# Mutating a minibinder against ribonuclease VapC

The target was the bacterial ribonuclease VapC.

Target sequence: MTGLDCNILVQLALADHPANAATVAVVQAEVQSSNRLVFPPLVINEFLHIITDARRFNPPLTMVEALDWVENFLANPAVGLLEPTPESLRQTLRWMREFNLGRKRILDTHLAAVLHTAGVRRLLTSNPGDFTVFGVFEIITPEKV

Starting minibinder: QEPEELTDEEFELLENTEDEEIYDKLAKRLEIIYLSGISNAKKSKKWQKTKNGKKAKKIFKRMKQ

This is the structural model for those sequences.
């Protein structure tokens, strides 16, 4: 299993994104190596919020386009959802205290805790610095072009 | 390189084979090809209306049951 950060979904969905080709390649390599692509449902909420934002994209996806993409992505058996649990919540709160993390780190810490409590050691992200603090992941980043 | 599409023969084999190695190989190829096929969200609907997009979605529905 390889966990996906939201920025990976954004990069996959936009063919003209500078990291699109590199992201498609690394995600395909993970599936080729028999690593299912996994993330909590909150990653989908973040994706929908980000990719429809006209301040970030010109033009952004419409909500219909974004919802259609999500349906198509989840249709692939190589893609799976990881449900948050009471244990993953306790882990989130524990890491927030341990590392003195502020409000801007809540969603990343939630993602990390859901992955870690599910036994997921591989994390694919374009922001490796956001996740090194937890010390539990092999972090994979799409190659820069 | 762009991922290769499955041929009509490969789709038929994927749907009908009892050989686990052949099934697993073709299923994984389809999973990988599908990731490339949807990589343009604004064109993803067009790709899904192709022969390969329709067949892939049908097969994936069975695999998840």
């Amino acid at each position: 299993m390889t966990g996906l950060d939201c920025n990976i979904l954004v990069q996959l969905a936009l063919a003209d994104h500078p990291a699109n080709a590199a992201t498609v390649a690394v995600v395909q390599a993970e599936v080729q190596s028999s690593n299912r692509l996994v993330f909590p449902p909150l990653v989908i909420n973040e994706f929908l919020h980000i990719i429809t934002d006209a301040r970030r994209f010109n033009p952004p996806l419409t909500m219909v386009e974004a919802l259609d993409w999500v349906e198509n992505f989840l249709a692939n058996p190589a893609v799976g959802l990881l449900e948050p649990t009471p244990e993953s919540l306790r882990q989130t709160l524990r890491w927030m205290r341990e590392f003195n993390l502020g409000r801007k780190r809540i969603l990343d810490t939630h993602l990390a805790a859901v992955l870690h409590t599910a036994g997921v050691r591989r994390l694919l992200t374009s922001n490796p610095g956001d996740f090194t603090v937890f010390g539990v992941f092999e972090i994979i980043t799409p190659e820069k072009v | 390189q762009e991922p290769e599409e499955l041929t009509d023969e490969e789709f038929e084999l994927l749907e009908n084979t009892e050989d686990e190695e052949i099934y697993d190989k073709l299923a994984k190829r389809l999973e990988i090809i599908y990731l490339s096929g949807i990589s343009n969200a604004k064109k993803s609907k067009k790709w899904q209306k192709t022969k390969n997009g329709k067949k892939a979605k049908k097969i994936f529905k069975r695999m998840k049951q």

All structures and binding outcomes here were computational predictions, and none was measured.

## I38Y

The model predicted essentially unaltered binding for I38Y relative to the parent, the best design so far, which here was the starting sequence. In binder helix 2, I38 had rested against target W69, N72 and F73, with a backbone hydrogen bond to W69. Tyrosine kept no lasting contact, and binder I32 and Y34 lost hydrogen bonds. Binder K64 gained one to the backbone of target V79, possibly compensating, though it also approached the like-charged target R36. The parent was kept.

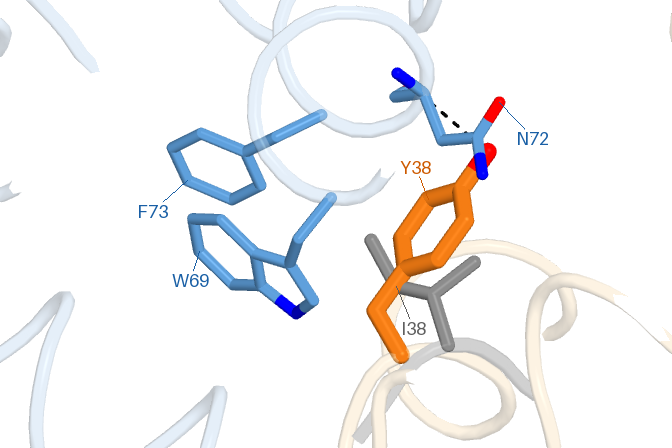
I38Y beside target W69, N72 and F73, with the old side chain gray, the new one orange and target residues blue. These views use one predicted model apiece and draw its polar contacts as dashes; some don't hold up in repeat predictions, and the text doesn't count them.

## I32F

I32F was predicted to reduce affinity. Binder I32, also in helix 2, had fitted against target Q28, V31 and Q32, its backbone hydrogen-bonding to Q28. With phenylalanine, the binder could not be placed reliably. The ring may have been the wrong shape for this spot, and isoleucine stayed.

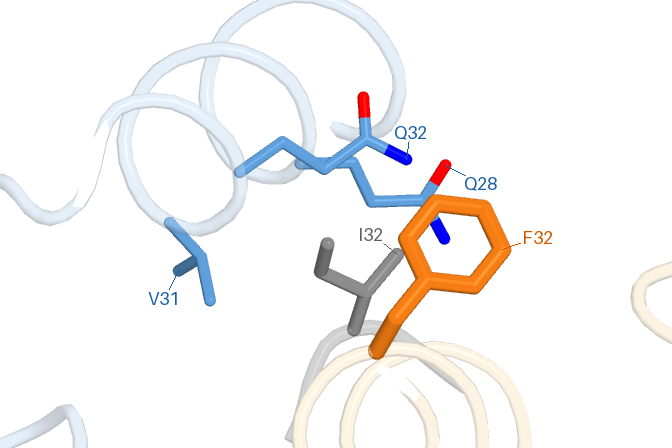
I32F with target Q28, V31 and Q32.

## K28Q, E31D and Y34M

With K28Q, E31D and Y34M together, the parent was expected to remain the better binder. All three sat in helix 2. Binder K28 had hydrogen-bonded to target S34 and the Q32 backbone, E31 had touched target N76 and A78, and Y34 had lain against target N72 and N76. The variant had no dependable binding geometry, and this design could not show which mutation was responsible.

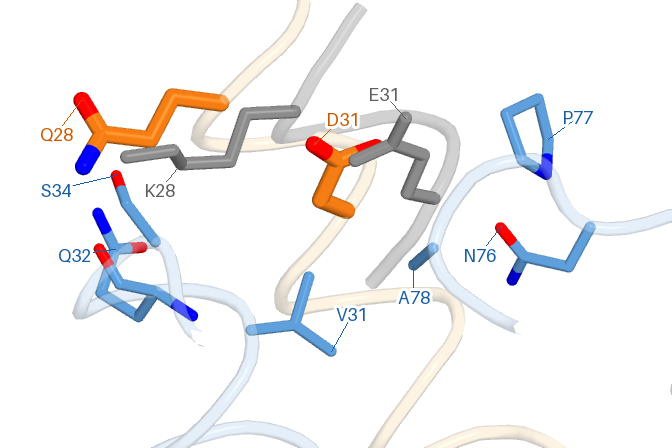
K28Q and E31D, laid onto the parent's pose, with target V31, Q32, S34, N76, P77 and A78.

## E31Q

Modelled binding improved with E31Q. Glutamine kept the glutamate's backbone hydrogen bond to target N76 and its contacts with N76 and A78, and added contact with P77. The two side chains are nearly the same size, so a neutral amide probably suited this uncharged target loop better than a carboxylate, which is costly to pull out of water. This design became the parent.

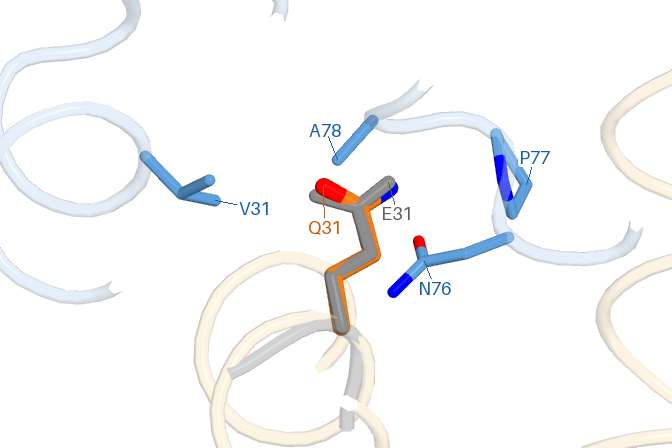
E31Q with target V31, N76, P77 and A78.

## N40F

N40F came out as affinity-reducing in the prediction. N40, in the binder loop after helix 2, had leaned on target A15, and the phenylalanine variant found no convincing pose. Asparagine tolerates backbone angles that most residues disfavor, so the mutation may have disturbed the loop's shape. It was dropped.

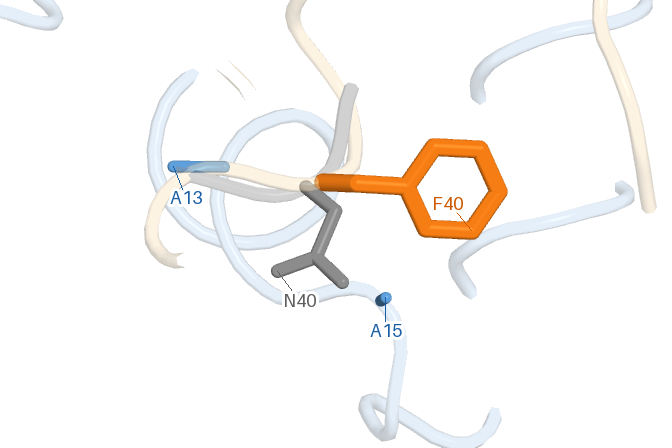
N40F with target A13 and A15.

## I32L

The parent was predicted to outperform I32L. Leucine preserved the backbone hydrogen bond to target Q28 and the contacts with Q28 and V31, but no longer reached target Q32. It has the same atoms as isoleucine but branches farther from the backbone. Together with I32F, this suggested that shape mattered here beyond hydrophobicity, and I32 was retained.

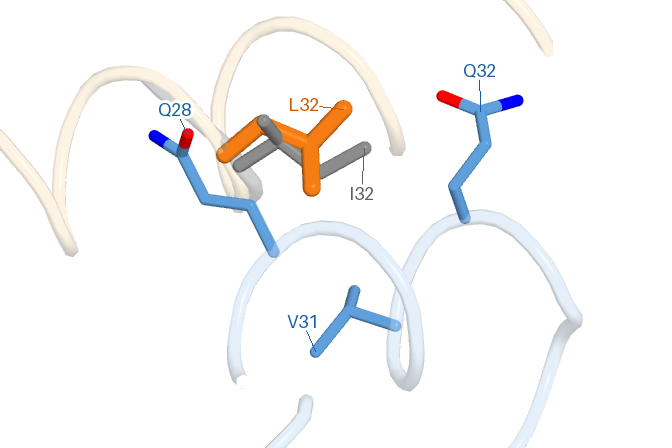
I32L with target Q28, V31 and Q32.

## Y34I

The model indicated impaired binding for Y34I. Binder Y34 had spread across target N72 and N76 and hydrogen-bonded to the N72 backbone. With isoleucine, the binder's placement became uncertain. A short aliphatic side chain offers neither a flat face nor a hydrogen-bond donor, and either loss could have mattered. The mutation was discarded.

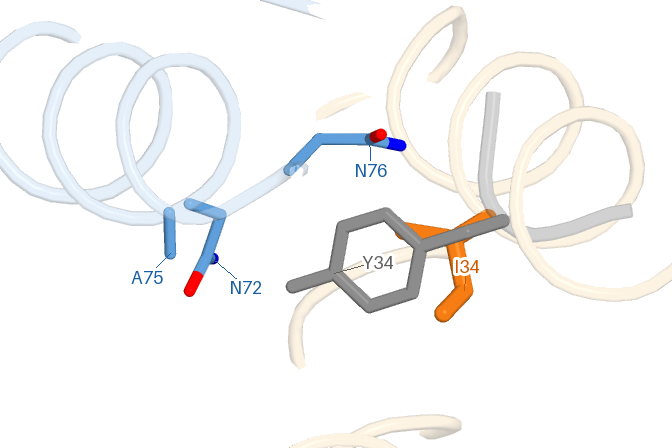
Y34I with target N72, A75 and N76.

## K28D

K28D was classed as lowering predicted affinity. Binder K28 had stretched along target V31 and Q32 to hydrogen-bond with S34 and the Q32 backbone. The aspartate variant yielded no trustworthy complex. Aspartate is much shorter and cannot donate a hydrogen bond to a backbone carbonyl, which plausibly explained the result. Lysine stayed.

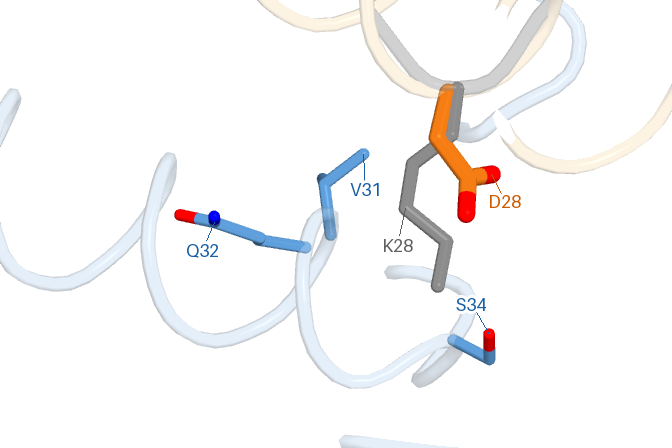
K28D with target V31, Q32 and S34.

## Y34W

Y34W was expected to bind better than the parent. Tryptophan made the same contacts as tyrosine, lying against target N72 and N76 and hydrogen-bonding to the N72 backbone. No new partner explained the gain, but the broader indole may have covered the asparagines more fully while still offering a donor in its ring NH. W34 joined Q31 in the new parent.

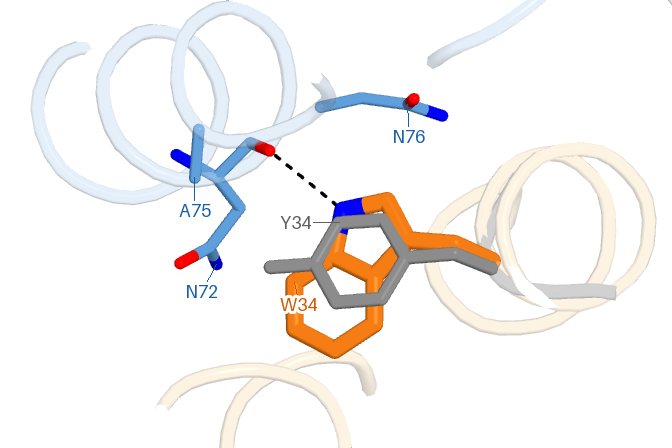
Y34W with target N72, A75 and N76.

## K64Y

Computed binding weakened with K64Y. From helix 4, binder K64 had run along target A75 and P77 and hydrogen-bonded to the L74 backbone. Tyrosine kept that bond but lost the packing. Lysine's flexible carbon chain apparently followed this surface better than a rigid ring, and it was kept.

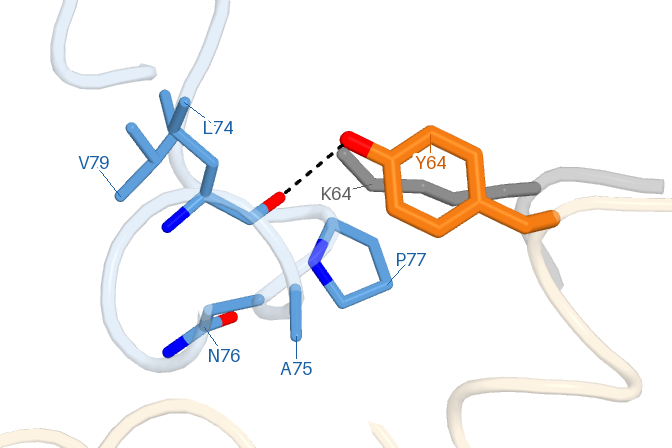
K64Y with target L74, A75, N76, P77 and V79.

## I38Y alongside Q31 and W34

On this parent, I38Y was predicted to be affinity-reducing. Isoleucine had contacted target N72 and F73 and made a backbone hydrogen bond to W69, whereas tyrosine only grazed W69 and N72. Binder L35 also lost target F73, and binder K64 lost target A75. Tyrosine seemed to fit poorly in both backgrounds, but this time no new contacts appeared elsewhere. I38 remained.

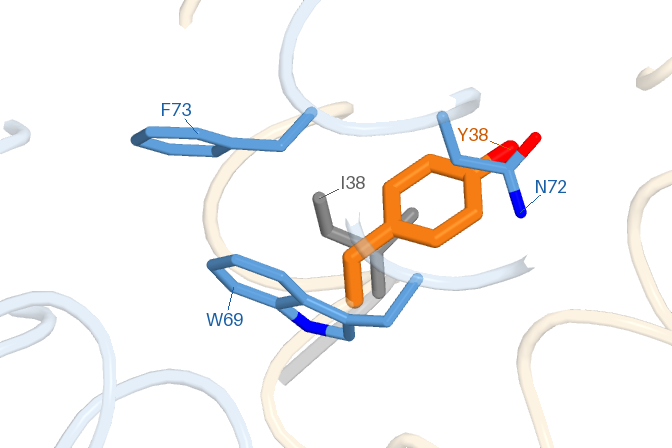
I38Y with target W69, N72 and F73.

## W34M

Against W34M, the parent remained the better predicted binder. Methionine gave up tryptophan's hydrogen bond and packing at target N72 and only brushed N76. Binder I38 lost its contact with N72 as well. Like Y34I, this pointed to a preference for an aromatic ring bearing a donor, so W34 stayed.

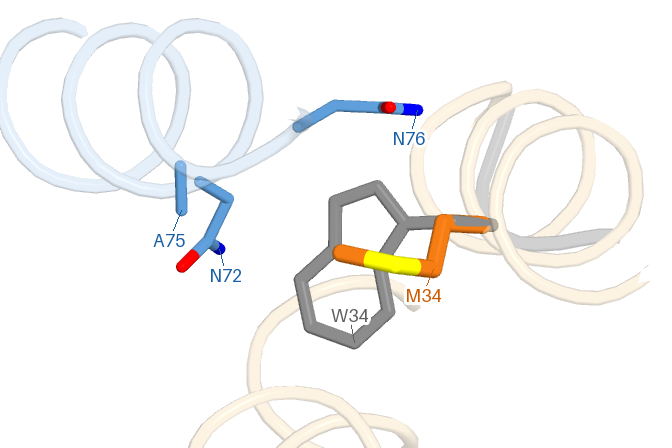
W34M with target N72, A75 and N76.

## Q48N

The model gave Q48N improved binding. In helix 3, binder Q48 had both lain against and hydrogen-bonded to target N72. The shorter asparagine kept only the hydrogen bond, while binder K57 formed a new one to the same residue. Shortening the side chain may have eased crowding around N72. The mutation was carried forward.

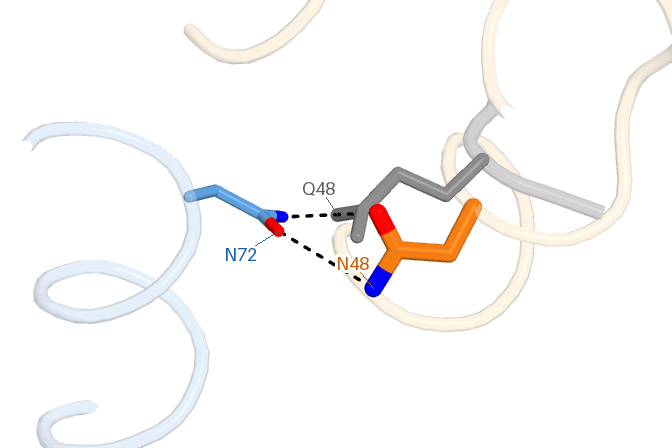
Q48N with target N72.

## K57F

K57F was computed to lower affinity. Binder K57, in helix 4, had hydrogen-bonded to target N72, whereas phenylalanine touched target A75 instead. The lost bond was only one possible cause, since the mutation also removed a charge and introduced a bulky hydrophobic ring. The parent was unchanged.

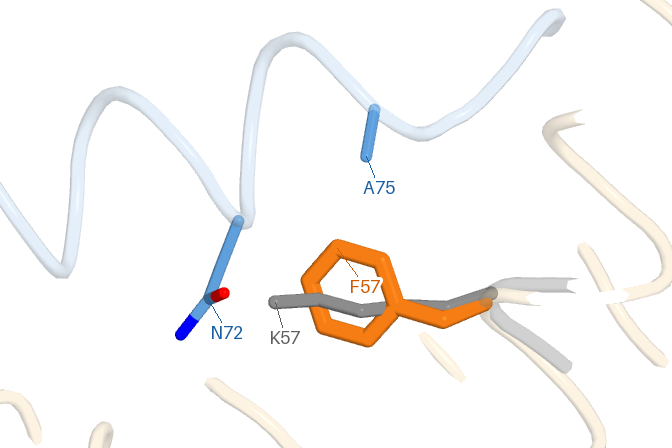
K57F with target N72 and A75.

## K42R, S44M and N48A

The combination of K42R, S44M and N48A was predicted to outperform the parent. In the binder loop, R42 kept lysine's contact with target L61 and added a hydrogen bond to the P59 backbone. In helix 3, M44 settled against target D68, W69 and N72, which serine had scarcely reached, while A48 gave up the hydrogen bond to N72. Binder K45 gained a salt bridge to target D68, and binder I38 lost contact with N72.

Arginine's reach and methionine's larger nonpolar surface were both plausible contributors, but no mutation was tested alone. All three entered the parent.

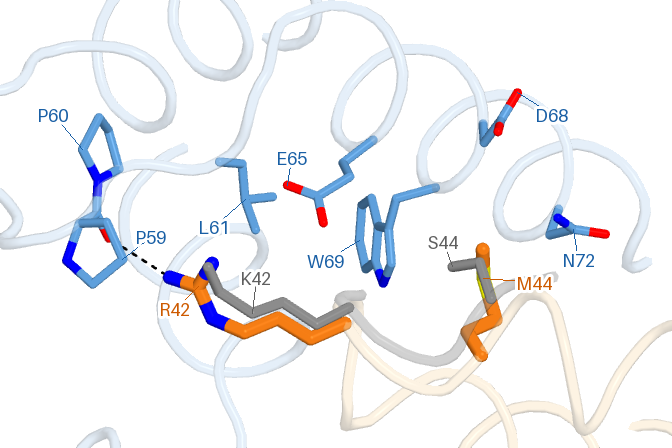
K42R and S44M with target P59, P60, L61, E65, D68, W69 and N72.

## L35M

Predicted binding was impaired by L35M. In helix 2, binder L35 had nestled among target V27, Q28, V31, L37 and F73. Methionine kept V27 and F73 and reached N76 but lost the others, and binder Q31 lost target P77. Branched leucine probably filled this mostly hydrophobic patch better than a slender, flexible chain, and it was retained.

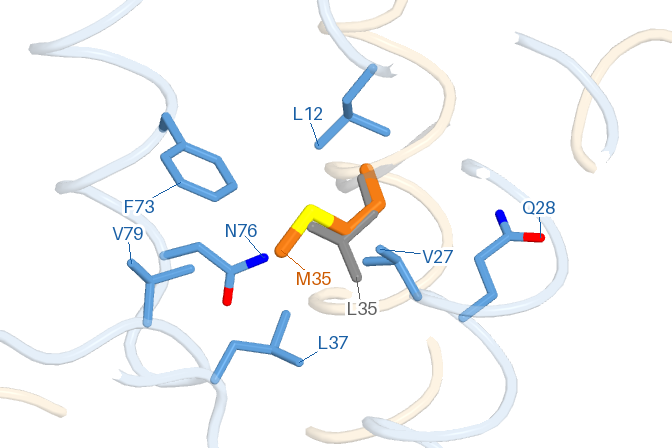
L35M with target L12, V27, Q28, L37, F73, N76 and V79.

## Q31Y

Q31Y was labelled affinity-reducing by the model. Tyrosine kept glutamine's backbone hydrogen bond to target N76 and its contacts with N76, P77 and A78, and even added target V31. However, binder L35 lost target L37. The ring may have gained its contact at the expense of its neighbor's fit. Glutamine stayed.

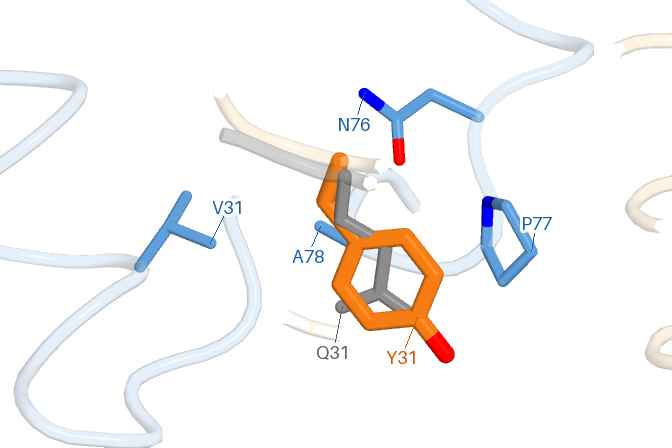
Q31Y with target V31, N76, P77 and A78.

## K49N

With K49N, the parent was expected to be surpassed as a binder. Neither lysine nor asparagine at this helix 3 position made persistent contact with the target, and the hydrogen bond between binder K57 and target N72 disappeared. The contacts did not explain the gain, though they did suggest that this bond was dispensable. The mutation was kept.

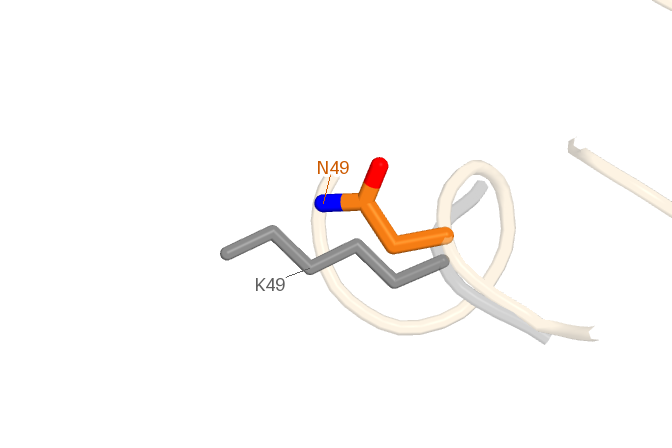
K49N, with no target residue close enough to be drawn.

## The final design

The K49N design was the best overall, with a confidently modelled interface and far better predicted binding than the start. Relative to the starting sequence, it carried E31Q, Y34W, K42R, S44M, Q48A and K49N.

Final sequence: QEPEELTDEEFELLENTEDEEIYDKLAKRLQIIWLSGISNARKMKKWANTKNGKKAKKIFKRMKQ

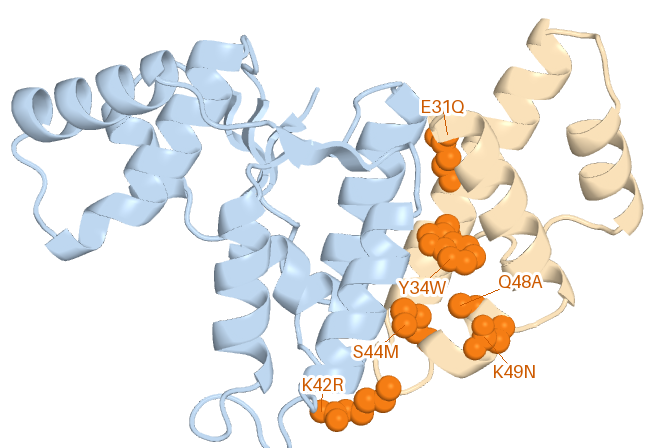
The final complex, with the target pale blue, the binder pale orange and side chains that differ from the start as orange spheres.

## What the predictions favored against VapC

Binder helix 2 carried much of the interface. The predictions favored branched aliphatic residues at I32, L35 and I38, facing target V27, Q28, V31, Q32, L37, W69 and F73. Beside these, they favored a long donor at K28 for target Q32 and S34, a neutral amide at Q31 for the target N76–A78 loop, and a broad aromatic donor at W34 over target N72 and N76.

In the binder loop, S39 and A41 made backbone hydrogen bonds to target A15 and A13, and asparagine was preferred to phenylalanine at 40. Binder R42, M44 and A48 were favored only as a set. In the final model, M44 covered target W69, while R42 and K45 formed salt bridges with target E65 and D68. In helix 4, the untested hydrophobic F60 and M63 joined the flexible K64 around target P77.

The predictions argued against aromatic replacements at binder positions 31, 32, 38, 40, 57 and 64, against removing the ring at 34, and against aspartate at 28. Even the conservative I32L and L35M weakened predicted binding, so the hydrophobic surface appeared to need a close match in shape.